# Antibody Fv variants against a BON domain-containing protein

The binder covers a mostly helical surface of a BON domain-containing protein from the Terrabacteria group, where tryptophan side chains lie beside polar residues and loops with accessible backbone. The binder is an antibody Fv, and its residues are numbered sequentially along VH and VL. Residues without a chain label belong to the target.

Target sequence: MNTRPSQQPPGHYELRIEGHLSEHWSTWFDGLTLTHADDGTTILRGPVTDQAQLHGLIARIRDLGATLLSVNVSDADS

Starting design: VH: EVTLKESGPALVKPTQTLTLTCTFSGFSGGGKSLMLGWIRQPPGKALEWLANILGEDTKHYNPSLKNRLTISKDTSKNQVVLTMTNMDPVDTATYYCARVTRYGFPVWGQGTMVTVSS VL: DIQMTQSPSSLSASVGDRVTITCLASEDIGDGLAWYQQKPGKAPKLLIYAADKLQSGVPSRFSGSGSGTDYTLTISSLQPEDFATYYCQQGEELPYTFGGGTKVEIK

The predicted pose of the binder on its target:
């Protein structure tokens, strides 16, 4: 039993960015899915393994010059 | 404040490999937050984007240069290096390094002029 | 590749004139457009990003407009220091591409 995978599946996150983010930036975000919303914002969606990865993604949003609007989390089975 | 300075040879012979170095400072996050690109401008002509390096391993290249370009970094020296193989007189230009953002290039180095001739 | 067609290639104007420079993209680039000013012997300087947003430290006489494929840089009252070449650039799709430039000369 001690050899089981991690205690729980990765959380699924939505990171909303102000404005349009071009598709070629998707590789900067470790394969998160990039979706353009009707209100003109961009949503990065996908599994995030831990808080260190989440903070890294937030820093990557800052470093490319984008404005982070919101961060939301959901269960992996949703 | 980000500052950038290009260095490299002023003169290169045809077929030789050009190596350009961009020395950077003012990045608070070190090499993981580095976002730099290279742009060139032939005398009296428009600008041409060459390559980006973003963080540790994300690289983009202008496909028109047919695998002539290699971009890398050495964060211990605060340097980004661009290598361009098989130089030709048409590659004569001022070469700039610049900070990359989603919106373009807000910070540029002063540029370094490279002449390719026999 | 997205081609950026800039017009005019050059113009002459007097101090105080309103100057308009246009840039046409071969494909829809949304707000992925930037404008640069370049003076002789100097690196380009970013003026406008995201089509219509003024870069910090740039005088408010500069403005950008447009969307889709048609973009405009306007200098509302030309000053002597605005003598330069201006370039548009799309950042929507790799490779990033620049317009051919517009040289603005002061009469």
């Amino acid at each position: 039993m001690n050899t089981r995978p991690s205690q729980q599946p990765p959380g699924h996150y939505e990171l909303r960015i102000e404005g349009h983010l071009s598709e070629h930036w998707s590789t900067w975000f470790d394969g998160l899915t990039l979706t353009h919303a009707d209100d003109g914002t961009t949503i990065l969606r996908g599994p995030v393994t831990d808080q260190a990865q989440l903070h890294g993604l937030i820093a990557r949003i800052r470093d490319l010059g984008a404005t982070l609007l919101s961060v939301n989390v959901s269960d992996a089975d949703s | 404040e980000v500052t950038l300075k290009e260095s490299g040879p002023a003169l290169v012979k045809p077929t030789q490999t050009l190596t350009l170095t961009c020395t950077f400072s003012g990045f608070s996050g070190g090499g993981k937050s580095l976002m730099l690109g290279w742009i060139r401008q032939p005398p009296g002509k428009a600008l041409e984007w060459l390559a980006n390096i973003l963080g540790e391993d994300t690289k983009h290249y202008n496909p028109s240069l047919k695998n002539r370009l290699t971009i890398s970094k050495d964060t211990s020296k605060n340097q980004v290096v661009l290598t361009m193989t098989n130089m030709d007189p048409v590659d004569t230009a001022t070469y700039y390094c610049a900070r990359v953002t989603r919106y373009g290039f807000p910070v540029w180095g002063q540029g370094t002029m490279v002449t390719v001739s026999s | 590749d997205i081609q950026m067609t800039q017009s005019p290639s050059s113009l002459s104007a007097s101090v105080g004139d309103r100057v308009t420079i246009t840039c046409l993209a071969s494909e829809d680039i949304g707000d992925g457009l930037a404008w640069y000013q370049q003076k002789p012997g100097k690196a380009p300087k970013l003026l406008i990003y995201a089509a219509d947003k003024l870069q910090s430290g740039v005088p408010s006489r500069f403005s950008g407009s447009g969307s889709g494929t048609d973009y405009t840089l306007t200098i509302s009252s030309l000053q002597p220091e605005d003598f330069a070449t201006y370039y548009c650039q799309q950042g929507e799709e790799l490779p990033y591409t620049f317009g051919g430039g517009t040289k603005v000369e002061i009469k």

All structures and binding outcomes here are computed, and none is measured. Each mutant is made from, and compared with, the working design, meaning the best one so far.

## VH contacts with the target tryptophans

Here VH V100I and VL L94M together keep predicted binding steady. In CDR-H3, VH I100 rests against W25 as the valine does, and in CDR-L3, VL M94 takes over the leucine's contact with H24. Both sites appear to accept another hydrophobic side chain without benefit, and the pair is not kept.

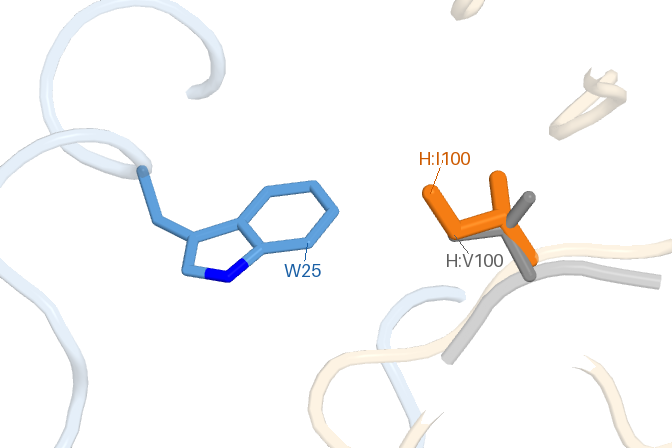
VH V100I is shown beside W25, with the old side chain gray, the new one orange and target residues blue. Each close-up shows one of several predicted models, with close polar atoms joined by dashes; the text counts only contacts that most of the models share.

If VH L54D is introduced, binding is expected to weaken. The CDR-H2 leucine lies against W25 and W28, whereas the mutant cannot be placed reliably on the target. A likely reason is that a charged carboxylate is costly to bury against aromatic rings. VH L54 stays.

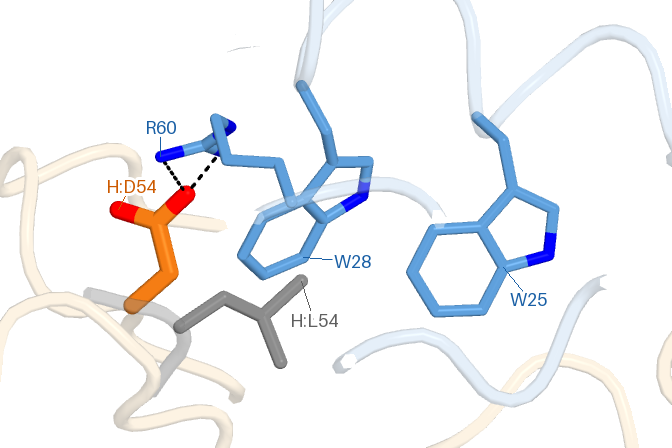
VH L54D is shown with W25, W28 and R60.

## CDR-H3 beside the target loops

Next to the working design, the VH Y103R mutant is predicted to bind about equally well. The tyrosine only grazes E18 and G65, while the arginine forms a hydrogen bond to the G65 backbone. At the rim of an interface, such a bond may merely replace one to water. The substitution is dropped.

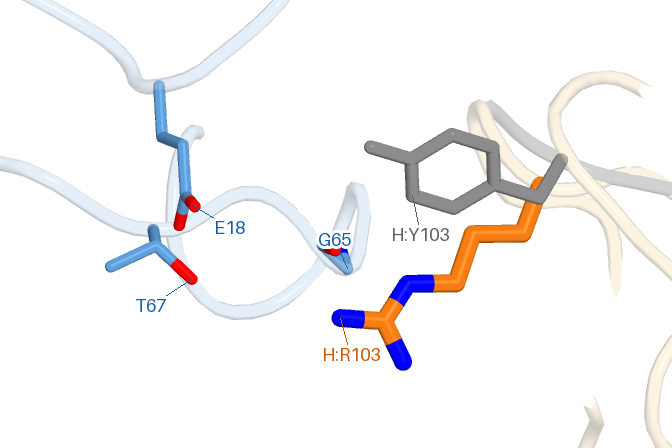
VH Y103R is shown with E18, G65 and T67.

With VH Y103W, modelled affinity is maintained. Tryptophan also exchanges the tyrosine's faint contacts for a hydrogen bond to the G65 backbone. Since chemically different donors make this bond without a gain, it seems to contribute little, and the tyrosine remains.

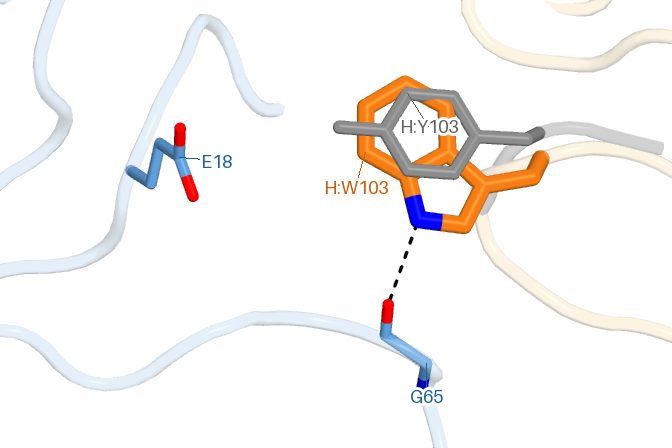
VH Y103W is shown with E18 and G65.

## The VL loops and CDR-H1

Here VL G32D with VL G91N leaves computed binding about level. In CDR-L1, VL D32 hydrogen-bonds to S22, where the glycine has no lasting target contact. In CDR-L3, VL N91 skims S22 and H24 much as its predecessor does. Elsewhere, VH S33 settles against D63. The cost of stripping water from the aspartate may offset its new bond, and neither substitution is retained.

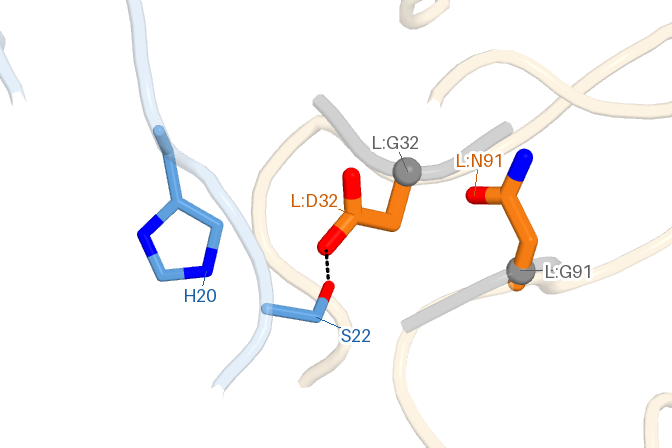
VL G91N and VL G32D are shown with H20 and S22.

If VH M35K and VL E92Q are introduced, predicted binding falls sharply. In the working design, VH M35 of CDR-H1 sits among W25, W28, D63 and L64. VL E92 of CDR-L3 hydrogen-bonds to H20 and S22, and its backbone bonds to S22 and H24. The mutant has no dependable modelled arrangement on the target. Burying a lysine charge in a largely nonpolar site is a plausible cause, but the effects of the substitutions cannot be separated. Both are discarded.

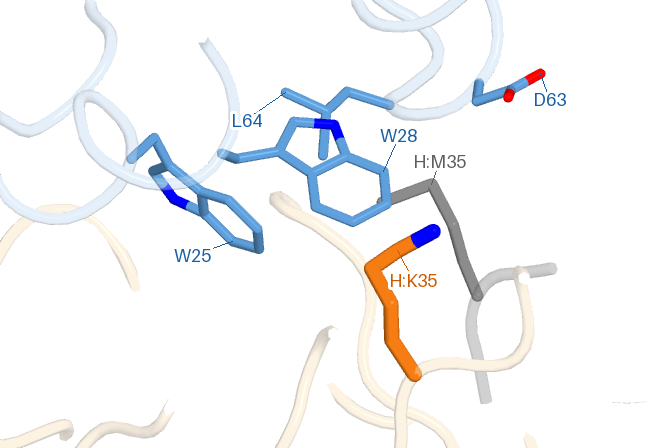
VH M35K is shown with W25, W28, D63 and L64.

Compared with the working design, VL G91Y is expected to bind similarly. The glycine's slight contacts with S22 and H24 give way to a backbone hydrogen bond to H24. VH S33 also meets D63, and VH H60 bonds to T27. However, VH R102 loses its contact with L21, and the VL E92 backbone releases S22. These gains and losses may cancel, and the glycine stays.

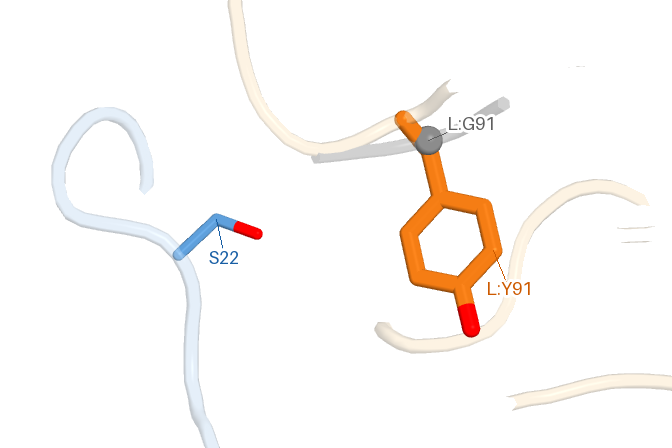
VL G91Y is shown with S22.

For VH S33N with VL E92Y, computed affinity holds. VH S33 in CDR-H1 only brushes D63, and the asparagine is similarly loose against W28, R60 and D63. VL Y92 gives up the glutamate's side-chain hydrogen bonds and the backbone bond to H24, but leans on H20 and preserves the backbone bond to S22. In addition, VH T58 bonds to T27, VH H60 bonds to the H24 backbone, and VH T101 meets L64. The new contacts may compensate for the lost ones. The pair is not adopted.

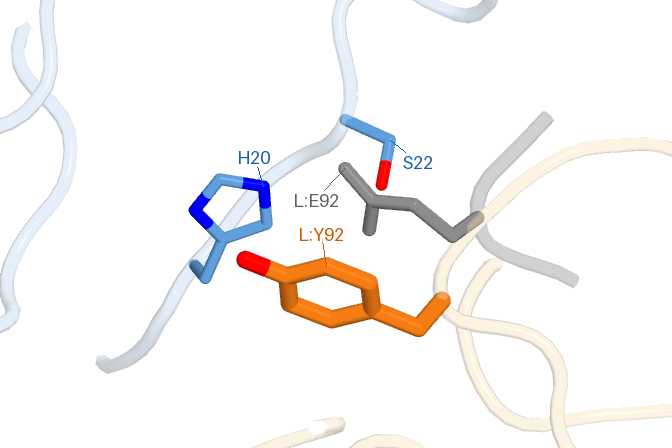
VL E92Y is shown with H20 and S22.

Here VH M35L raises predicted binding. Leucine keeps the methionine's contacts with W25 and W28 but no longer reaches D63 or L64. Nearby, VH S33 now lies against R60 and D63, and VH H60 hydrogen-bonds to T27. A shorter side chain may let the surrounding loops seat more closely while still covering the tryptophans. This mutant becomes the working design.

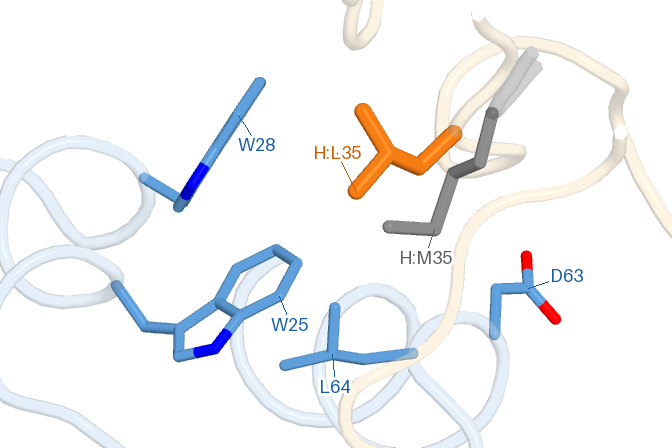
VH M35L is shown with W25, W28, D63 and L64.

## CDR-H2 and CDR-L3 along the H24 helix

If VH L54S and VH H60A are introduced into CDR-H2, modelled binding is impaired. Serine still contacts W28, as the leucine does, but offers less nonpolar surface, and alanine cannot make the histidine's hydrogen bond to T27. VH S33 loses R60, while a backbone bond to H24 passes from VL E92 to VL G91. Either substitution could account for the decline, and neither is kept.

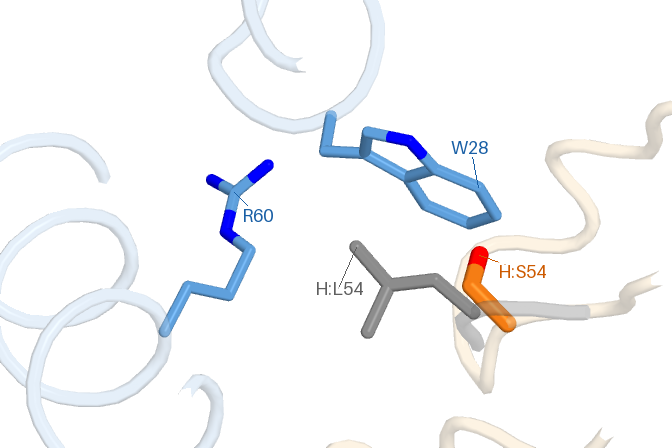
VH L54S is shown with W28 and R60.

Relative to the working design, the mutant carrying VH N52Y and VL G91T is predicted to bind worse. VH N52 in CDR-H2 has no persistent target contact, and the tyrosine only just reaches H24 and W25. VL T91, like glycine, stays at the margin of S22 and H24, while VH L54 gains contact with R60. These contacts do not explain the loss. The pair is set aside.

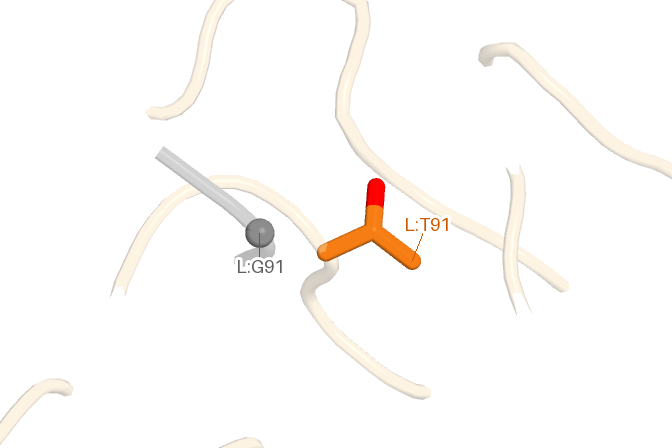
VL G91T is shown, with no target residue near enough to be drawn.

With VL E93Q, expected affinity is essentially unchanged. Glutamate and glutamine both make only glancing contact with H24, which suggests that the charge at this CDR-L3 position matters little. VL E93 remains.

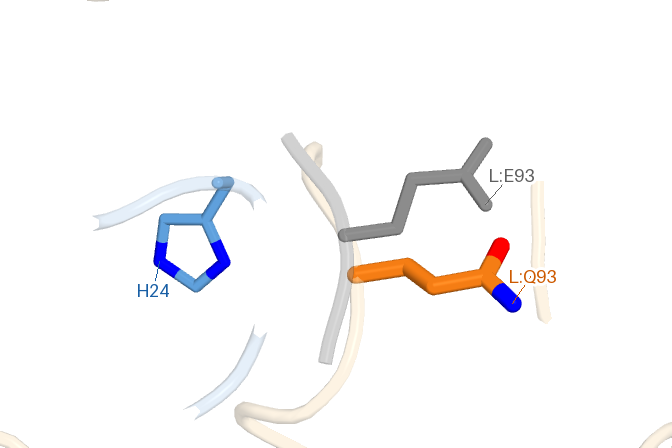
VL E93Q is shown with H24.

Here VL E92S combined with VL L94S lowers computed binding. VL S92 bonds to S22 and H24 through its backbone but lacks the glutamate's side-chain bonds to H20 and S22. VL S94 still touches H24, as the leucine does, and VL Y96 gains contact with W25. Small serines may leave this surface poorly covered, although neither substitution is tested alone. Both are rejected.

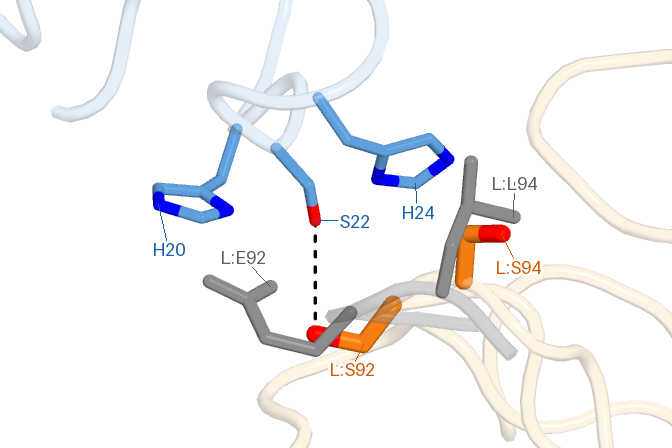
VL E92S and VL L94S are shown with H20, S22 and H24.

## The tryptophan patch and the interface rim

If VH L35S is introduced, binding is predicted to improve. The leucine rests on W25 and W28, whereas serine scarcely reaches W28, and a backbone bond to H24 shifts from VL E92 to VL G91. The reduced contact does not itself explain the gain, but relief of crowding would fit both this result and that of VH M35L. VH S35 enters the working design.

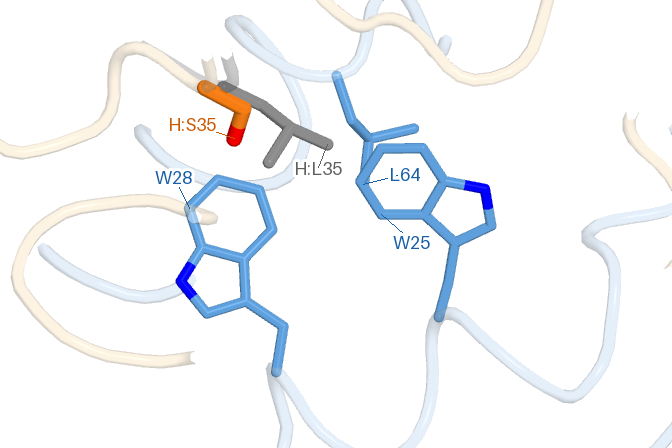
VH L35S is shown with W25, W28 and L64.

Next to that design, the mutant with VH S35V and VL Y96L is modelled to bind better. Valine turns the serine's faint touch on W28 into close contact with both tryptophans. In CDR-L3, VL Y96 lies against H24 and hydrogen-bonds to it, while the leucine only grazes it. The VL G91 backbone gains a bond to S22. Valine may supply nonpolar contact without crowding, and the smaller VL residue may let its loop settle, so the credit cannot be assigned to either. Both are carried forward.

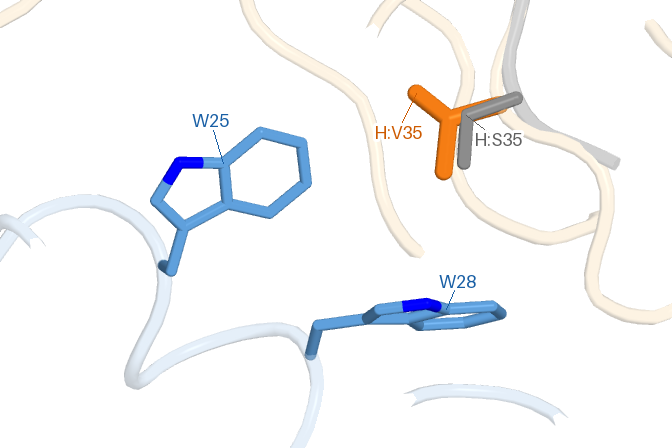
VH S35V is shown with W25 and W28.

For VH Y103F, predicted affinity is maintained. Both rings sit at the fringe of G65, so the tyrosine hydroxyl appears dispensable. The working design keeps VH Y103.

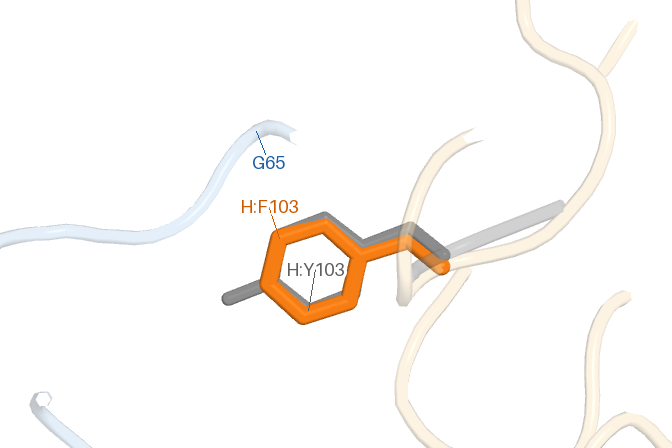
VH Y103F is shown with G65.

## The whole interface

The best design overall differs from the start by VH M35V and VL Y96L. It is predicted to bind far better than the starting design, and its interface is modelled with confidence.

Final design: VH: EVTLKESGPALVKPTQTLTLTCTFSGFSGGGKSLVLGWIRQPPGKALEWLANILGEDTKHYNPSLKNRLTISKDTSKNQVVLTMTNMDPVDTATYYCARVTRYGFPVWGQGTMVTVSS VL: DIQMTQSPSSLSASVGDRVTITCLASEDIGDGLAWYQQKPGKAPKLLIYAADKLQSGVPSRFSGSGSGTDYTLTISSLQPEDFATYYCQQGEELPLTFGGGTKVEIK

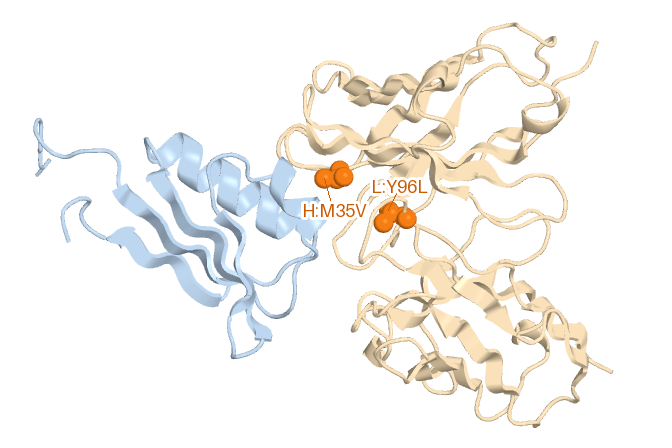
The final complex is shown with the target pale blue, the binder pale orange and the side chains changed by VH M35V and VL Y96L as orange spheres.

The predictions favor compact, uncharged side chains at VH position 35, facing W25 and W28. Leucine outperforms methionine, serine outperforms leucine, and valine paired with VL L96 ranks highest. Hydrophobic VH L54 and VH V100 add to the cover over these tryptophans.

Polar contacts surround this patch. VH S33 hydrogen-bonds to D63, and VH H60 to T27. VH R99 bonds to the D63 backbone, while VH R102 bonds to the backbone of E18 and H20 and lies along L64, G65 and A66, although neither arginine is tested by substitution. In CDR-L3, the favored arrangement has the VL G91 backbone bonded to S22 and H24, a side chain at VL 92 long enough to engage H20, and a hydrophobic residue at VL 94 against H24.

The predictions argue against placing charge on the tryptophans, most directly aspartate at VH 54 and probably lysine at VH 35. They also disfavor shrinking VH L54 and VH H60 together, shrinking VL E92 and VL L94 together, and combining VH N52Y with VL G91T. The substitutions tried at VH 103 and VL 93 are tolerated but bring no predicted gain, even where they add a hydrogen bond.